# Side-chain changes in an antibody Fv modelled against a Novosphingobium monooxygenase

The target was antibiotic biosynthesis monooxygenase from Novosphingobium.

Target sequence: MILVIGTFRIPPENLALALPLAERVVHATRAEDGCIAYSYAQDLLDPGLIHVSEKWRDRAALDAHFKTAHMQAWITERASLALHDRAIRVFESDEGVAV

Starting Fv, numbered sequentially along each chain: VH: EVQLVESGGGLIQPGGSLRLSCVVSGFTVSSYPMSWIRQAPGKGLEWVSVIIGDVITRYADSVKGRFTISRDSSQNTLYLQMNSLRAEDTAVYYCARLQGGDTAWGQGTLVTVSS VL: DIQMTQSPSPLSASVGDRVTITCQASQDIGFVLNWYQQKPGKAPKLLIHDASSLQAGVPSRFSGSGSGTDFTFTISSLQPEDIATYYCQQLEYLPFTFGGGTKVEIK

Computed backbone of the complex, before any changes:
Amino acid sequence: MILVIGTFRIPPENLALALPLAERVVHATRAEDGCIAYSYAQDLLDPGLIHVSEKWRDRAALDAHFKTAHMQAWITERASLALHDRAIRVFESDEGVAV
Amino acid sequence: EVQLVESGGGLIQPGGSLRLSCVVSGFTVSSYPMSWIRQAPGKGLEWVSVIIGDVITRYADSVKGRFTISRDSSQNTLYLQMNSLRAEDTAVYYCARLQGGDTAWGQGTLVTVSS
Amino acid sequence: DIQMTQSPSPLSASVGDRVTITCQASQDIGFVLNWYQQKPGKAPKLLIHDASSLQAGVPSRFSGSGSGTDFTFTISSLQPEDIATYYCQQLEYLPFTFGGGTKVEIK
Repeated sequence: MILVIGTFRIPPENLALALPLAERVVHATRAEDGCIAYSYAQDLLDPGLIHVSEKWRDRAALDAHFKTAHMQAWITERASLALHDRAIRVFESDEGVAV
Repeated sequence: EVQLVESGGGLIQPGGSLRLSCVVSGFTVSSYPMSWIRQAPGKGLEWVSVIIGDVITRYADSVKGRFTISRDSSQNTLYLQMNSLRAEDTAVYYCARLQGGDTAWGQGTLVTVSS
Repeated sequence: DIQMTQSPSPLSASVGDRVTITCQASQDIGFVLNWYQQKPGKAPKLLIHDASSLQAGVPSRFSGSGSGTDFTFTISSLQPEDIATYYCQQLEYLPFTFGGGTKVEIK
């Protein structure tokens, strides 16, 4: 199981343009084979800070995700809207235990 | 089959205007980010502009305020309106879908800005 | 702007040689880098996307590797039809800058 956790930042002047595009990539990604969870969330105290939480069945599923049309479009879109300070890390993990 | 066909290049005087067209087939032009890239004779490649949807447009600093990217989904066509042309704008202009493994380029159209 | 420093330029090699071209980005661009081949009078042709992904229909002698700031493009055994100029392009940040190009010649 693969976890992808981190943050990126949206400039305030681009929030209104970026959020609908981010919503579309999230919707499309959740339909992919091997996507267990995929979420972007605005920070409660900093609306320009976006938290990324993803869970993938395996590395092959994550690698296939980067080749999808919707992810490739998102890469161009996020660059065009100056999304920046991406600090995202990939972890190998088990299912964990409920608390 | 994906094809991108540029037209509208030619010889123009400094300060003049041209509109380039890129007719797209094999995909819907409005469904993807679309770019213009140029190459001056004997020189390297320079990204010029990108359009996302109909409202998100971005430009290289060298053309900002002079060039306008647009598209018409009913004609499946990408445009580049070039105003206040300068000698340094002389180049082959390519339209492109820069999309990972689905990246596609047109054949280019030559714009020459000279007295 | 992110500067893409491409080397060597130019490059001369014999048929059958292993050819290596590098691109260095002035900032971390992750994996978002393409390699193109361009022959005179033609549009660039995509060979490698996302640093290491070989484009469909491209011969397996072409490969790419790297991430962050340092990227490598390799032709494992140079063929006469590989005479061209090769460019890298980063697509992580606007403007989508290209390397200066590497003209590959047969000696």

All structures and effects were computed by comparing predicted interfaces, and none was measured.

## Round 1

Changing light-chain serine 53 to asparagine and glutamate 92 to phenylalanine decreased predicted affinity. In CDR-L3, Glu92 had formed salt bridges with target Arg78 and Arg86, whereas the uncharged ring only grazed Ala79 and Arg86. Asn53 added just a faint contact with target Lys67. Lost charge pairing was the likeliest cause, and the starting design remained the running best.

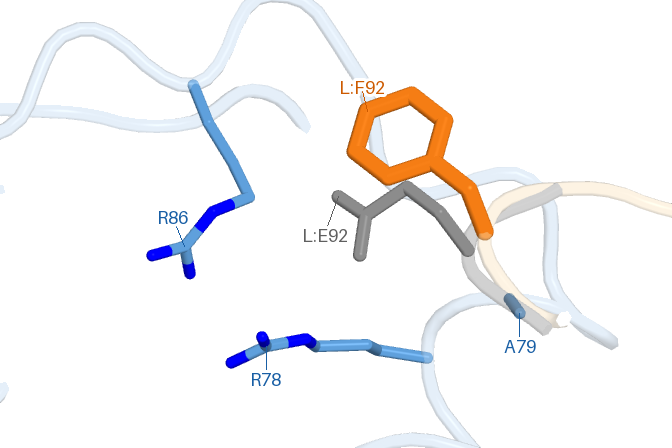
Light-chain glutamate 92 to phenylalanine near target Arg78, Ala79 and Arg86, with the old side chain gray, the new one orange and target residues blue. The close-ups each come from a single predicted structure, whose polar contacts are dashed; some don't hold up in repeat predictions, and the text doesn't count them.

## Round 2

Heavy-chain isoleucine 56 to glycine, with light-chain valine 32 to isoleucine and leucine 94 to glycine, came out behind in the prediction. Ile56 in CDR-H2 had rested against target Leu17 and Leu81, Val32 in CDR-L1 against Ile75, and Leu94 in CDR-L3 against Ala79 and Saer80's helical turn. This packing largely disappeared, as did the light-chain Glu92 salt bridge to target Arg78. A new backbone hydrogen bond from Gly94 to target Ala79 apparently could not compensate.

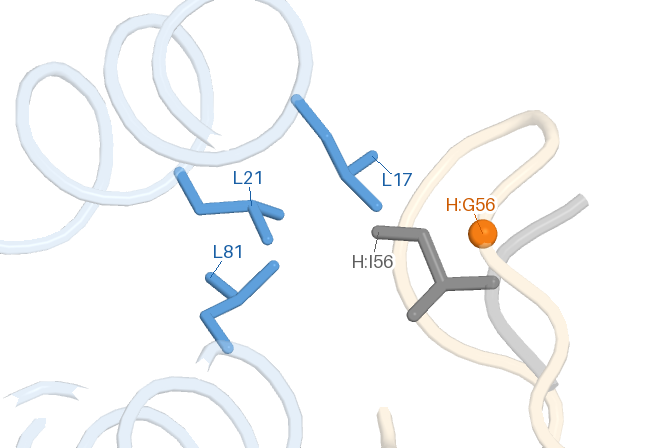
Heavy-chain isoleucine 56 to glycine, with target Leu17, Leu21 and Leu81.

## Round 3

Predicted binding was reduced by heavy-chain glycine 100 to asparagine and light-chain tyrosine 93 to leucine. In CDR-H3, packing by Asn100 replaced a backbone hydrogen bond to target Gln72. Tyr93 had lain against His84 in a target loop, but the shorter leucine only brushed Ala79. Heavy-chain Gln99 also lost its hydrogen bond to the target Ala69 backbone, and light-chain Glu92 its bridge to Arg78, so either change could have been responsible.

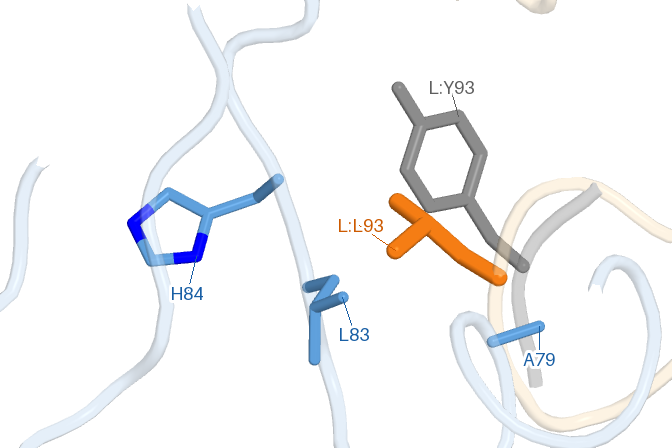
Light-chain tyrosine 93 to leucine, with target Ala79, Leu83 and His84.

## Round 4

Heavy-chain isoleucine 52 to glutamine and arginine 58 to histidine, with light-chain leucine 94 to asparagine, gave a far poorer predicted binder. It could not be placed reliably on the target. Ile52 had contacted target Glu77, Arg58 had hydrogen-bonded to the Ser80 backbone, and Leu94 had covered Ala79 and Ser80. Shortening the arginine while making both aliphatic residues polar may have removed too much support from this helix.

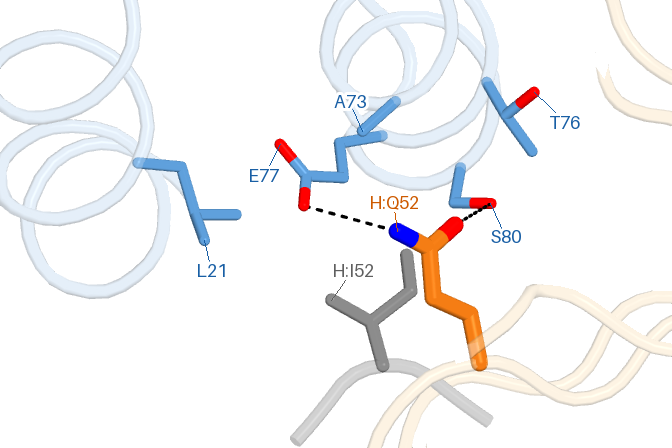
Heavy-chain isoleucine 52 to glutamine, with target Leu21, Glu77 and Ser80.

## Round 5

Predicted affinity decreased sharply with heavy-chain glutamine 99 to isoleucine and light-chain leucine 94 to histidine and phenylalanine 96 to tyrosine. No dependable binding arrangement emerged. Isoleucine could not reproduce the Gln99 side-chain hydrogen bond to target Ala69. Leu94 and Phe96 had flanked target Ala79, with Phe96 also reaching Thr76, and more polar replacements may have suited that small methyl group poorly.

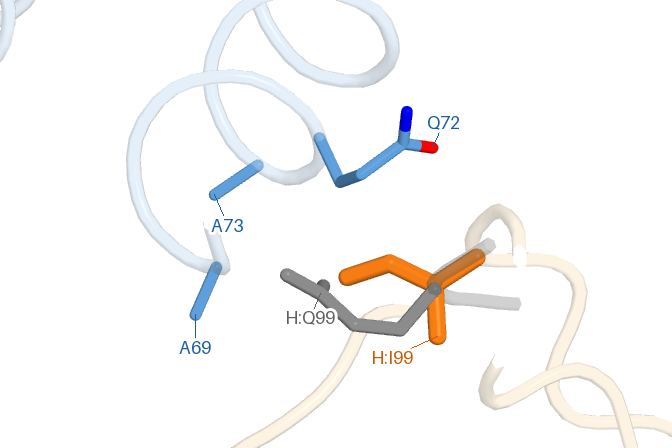
Heavy-chain glutamine 99 to isoleucine, with target Ala69, Gln72 and Ala73.

## Round 6

Heavy-chain glycine 100 to histidine, with light-chain valine 32 and leucine 94 each to tyrosine, came out far behind in the prediction. The position of the Fv was uncertain. Each change introduced a ring where a smaller residue had met the target, at Gln72, Ile75 and Ala79 respectively. Crowding was plausible but could not be assigned to any one site.

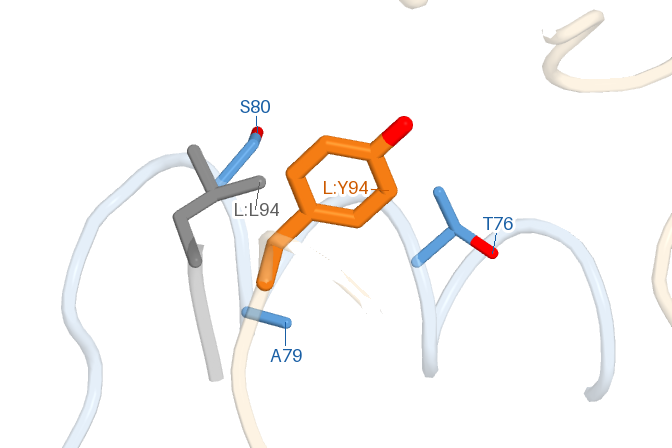
Light-chain leucine 94 to tyrosine, with target Thr76, Ala79 and Ser80.

## Round 7

Heavy-chain glycine 100 to arginine and light-chain aspartate 50 to lysine were expected to reduce affinity greatly. Arg100 kept the backbone hydrogen bond to target Gln72, while position 50 in CDR-L2 traded a marginal contact with Gln72 for one with Phe66. These contacts did not explain the loss, although the added positive charge may have been unfavorable.

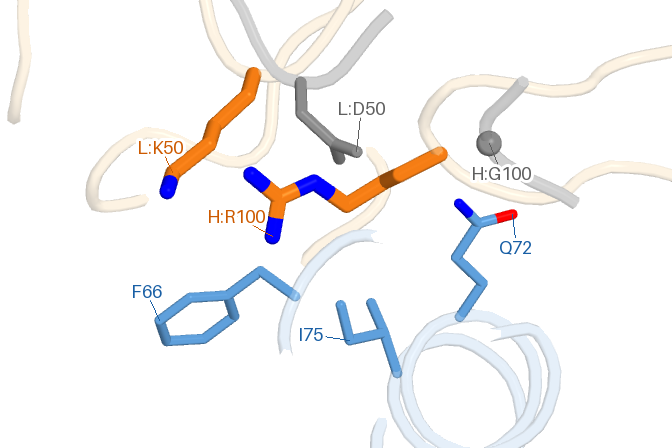
Heavy-chain glycine 100 to arginine and light-chain aspartate 50 to lysine, with target Phe66, Gln72 and Ile75.

## Round 8

Changing heavy-chain proline 33 to serine and isoleucine 52 to arginine produced a poorer predicted binder. Ser33 in CDR-H1 hydrogen-bonded to target Ser80, replacing the proline's packing against Ala73 and Thr76, and Arg52 formed a salt bridge with Glu77. Meanwhile, heavy-chain Arg58 left target Ser80 and Gln99 lost its bond to Ala69. The new polar pairs may not have repaid the cost of shedding water.

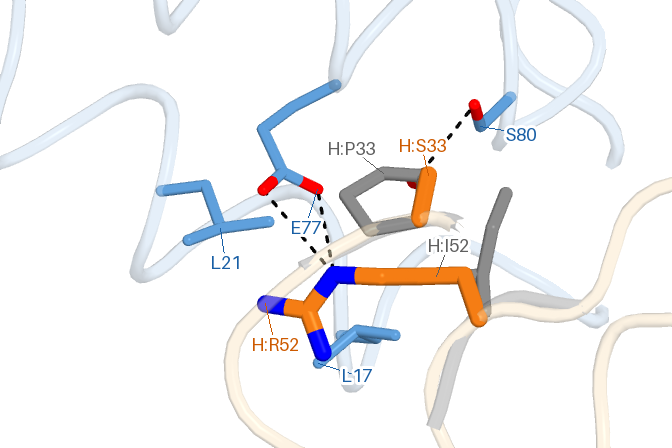
Heavy-chain isoleucine 52 to arginine and proline 33 to serine, with the old binder laid onto the new pose near target Leu21, Glu77 and Ser80.

## Round 9

Predicted binding was essentially unchanged by heavy-chain glutamine 99 to phenylalanine and glycine 100 to histidine. Phe99 gave up the hydrogen bond to target Ala69 but lay against Gln72 and Ala73. His100 bonded to the target Gln72 backbone and reached Ile75. Packing weakened elsewhere, including that of heavy-chain Ile56 with target Leu17, so gains and losses seemed to cancel. The starting design stayed the running best.

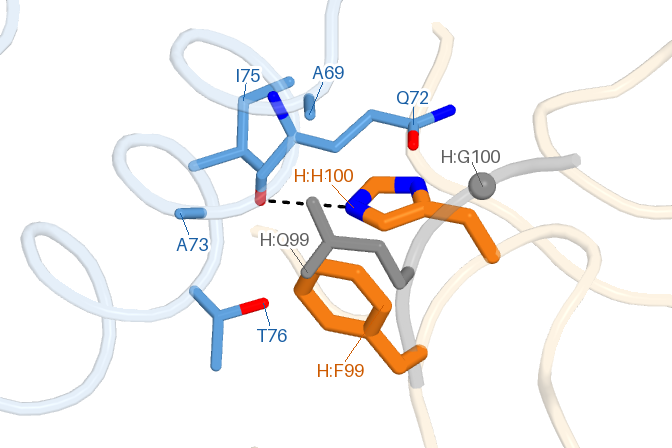
Heavy-chain glutamine 99 to phenylalanine and glycine 100 to histidine, with target Ala69, Gln72, Ala73 and Ile75.

## Round 10

Heavy-chain proline 33 to alanine and isoleucine 52 to leucine increased predicted affinity, giving a new running best. Ala33 made only light contact, but Leu52 extended from target Glu77 to Ser80 and Leu81. Heavy-chain Val50 and Val55 also settled against target Ser80 and Leu17, respectively. The Arg58 and Gln99 hydrogen bonds were lost as in round 8, suggesting that broader nonpolar packing made the difference.

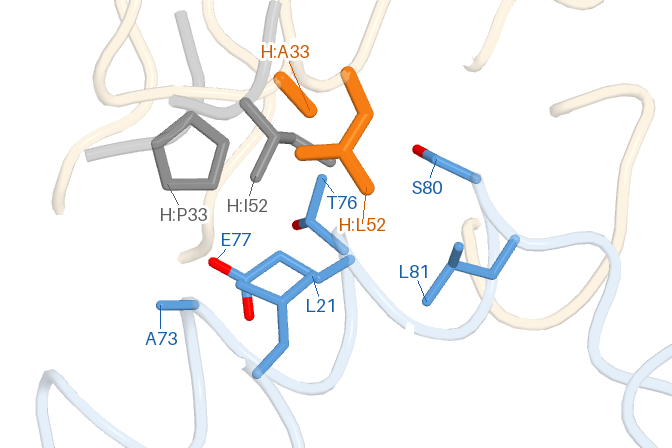
Heavy-chain isoleucine 52 to leucine and proline 33 to alanine, with target Thr76, Glu77, Ser80 and Leu81.

## Round 11

Heavy-chain aspartate 102 to glutamate and light-chain phenylalanine 96 to tryptophan came out ahead in the prediction and were carried forward. In the running best, Phe96 had packed only against target Ala79, whereas the larger indole also covered Thr76. Heavy-chain Arg58 regained its hydrogen bond to target Ser80, although some packing around Ser80 and Leu81 was lost. Glu102 stayed peripheral, making tryptophan the likelier contributor.

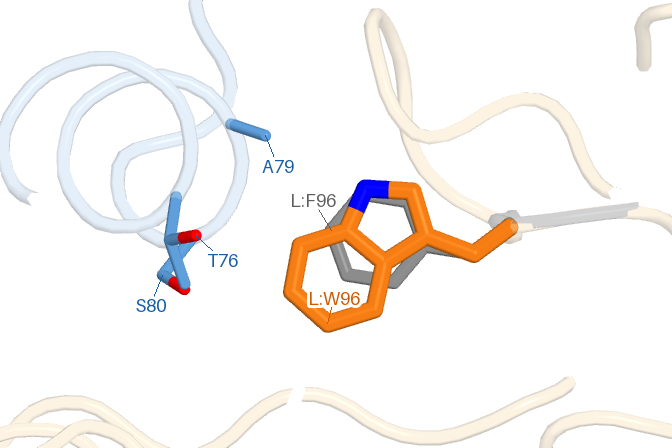
Light-chain phenylalanine 96 to tryptophan, with target Thr76, Ala79 and Ser80.

## Round 12

Predicted binding was greatly reduced by heavy-chain alanine 33 to serine and glycine 100 to serine, and neither was kept. Ser33, like alanine, only skimmed target Thr76 and Ser80. Ser100 moved against target Gln72, while neighboring Gly101 lost its backbone hydrogen bond to that residue and light-chain Tyr93 left target Leu83. CDR-H3 may have shifted, but the contacts hardly accounted for so large an effect.

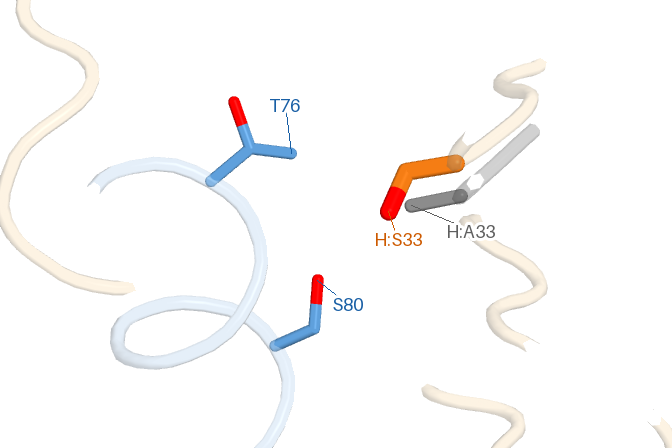
Heavy-chain alanine 33 to serine, with target Thr76 and Ser80.

## Round 13

Heavy-chain leucine 52 to valine and aspartate 54 to glutamate, with light-chain glycine 30 to aspartate, yielded a better predicted binder that became the running best. In CDR-L1, where glycine had made no lasting contact, Asp30 formed a salt bridge with target Arg86. Val52 retained target Glu77 and Ser80 and added Leu21, while position 54 stayed clear of the target. The new charge pair and the valine's fit could both have helped, despite lost packing at target Leu17, Leu81 and Leu83.

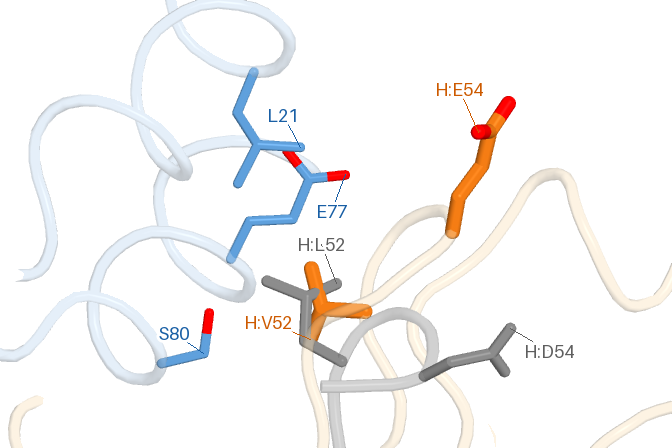
Heavy-chain leucine 52 to valine and aspartate 54 to glutamate, with target Leu21, Glu77 and Ser80.

## Round 14

Heavy-chain arginine 58 to tyrosine and light-chain leucine 94 to threonine caused a steep decrease in predicted affinity and were discarded. The complex could not be modelled with confidence. Arg58 had supplied packing and a hydrogen bond at target Ser80, and Leu94 had covered Ala79. As in round 4, altering both probably undermined the hold on this helical turn.

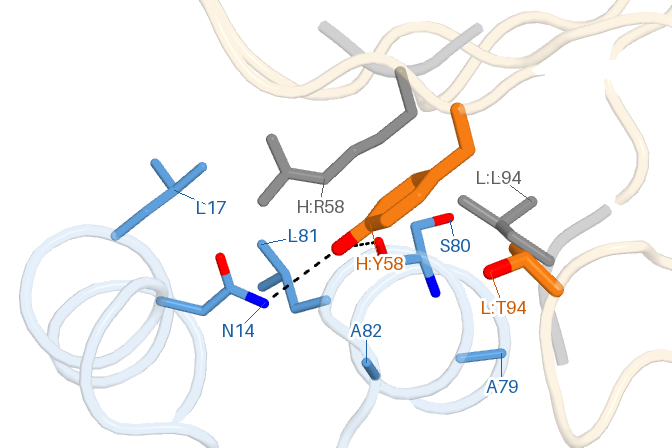
Heavy-chain arginine 58 to tyrosine and light-chain leucine 94 to threonine, with target Ala79, Ser80 and Leu81.

## Round 15

Heavy-chain valine 55 to tryptophan and glutamate 102 to tyrosine, with light-chain tryptophan 96 to asparagine, came out far behind in the prediction. None of the new residues engaged the target consistently. Val55 and Glu102 had been marginal, but Trp96 had spanned target Thr76 and Ala79, making removal of its ring the likeliest cause. Heavy-chain Leu98 also lost its backbone hydrogen bond to target Thr76.

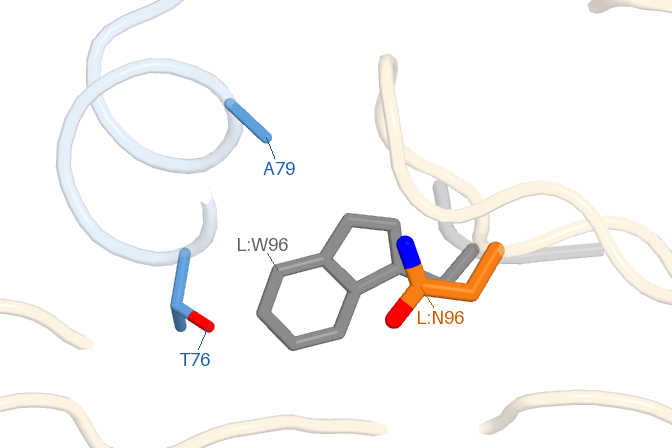
Light-chain tryptophan 96 to asparagine, with target Thr76 and Ala79.

## Final design and target preferences

The round 13 design was the best overall and came out far ahead of the start in the prediction, with a confidently modelled interface. It carried heavy-chain Ala33, Val52, Glu54 and Glu102 and light-chain Asp30 and Trp96.

Final sequence: VH: EVQLVESGGGLIQPGGSLRLSCVVSGFTVSSYAMSWIRQAPGKGLEWVSVIVGEVITRYADSVKGRFTISRDSSQNTLYLQMNSLRAEDTAVYYCARLQGGETAWGQGTLVTVSS VL: DIQMTQSPSPLSASVGDRVTITCQASQDIDFVLNWYQQKPGKAPKLLIHDASSLQAGVPSRFSGSGSGTDFTFTISSLQPEDIATYYCQQLEYLPWTFGGGTKVEIK

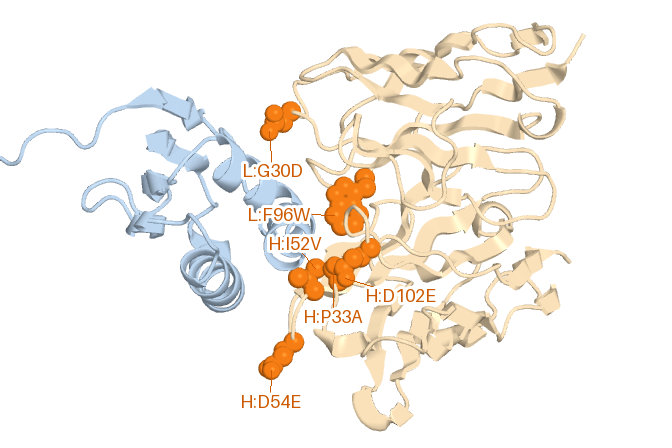
The final complex, with the target pale blue, the binder pale orange and side chains that differ from the start as orange spheres.

The predictions favored nonpolar coverage of the target's helical surface from Gln72 to Ser80. On the light chain, this meant a large aromatic at 96 over target Thr76 and Ala79, leucine at 94 beside Ala79, and Phe31 and Val32 against Ile75. On the heavy chain, it meant an aliphatic residue at 52 near target Glu77 and Ser80, with Ile56 against Leu17.

Acidic residues at light-chain 30 and 92 complemented target Arg86, with Glu92 also reaching Arg78, while Tyr93 lay against His84. Heavy-chain Arg58 and the Leu98 backbone provided hydrogen bonds to target Ser80 and Thr76, and Gln99 rested against Gln72 and Ala73.

The predictions disfavored replacing light-chain Leu94, removing the charge at light-chain 92, placing polar residues at heavy-chain 33 or 52 or light-chain 96, and adding positive charge near target Gln72. No design with a side chain at heavy-chain 100 came out ahead, although histidine was tolerated alongside Phe99. Because every round combined changes, these preferences remained inferences about individual positions.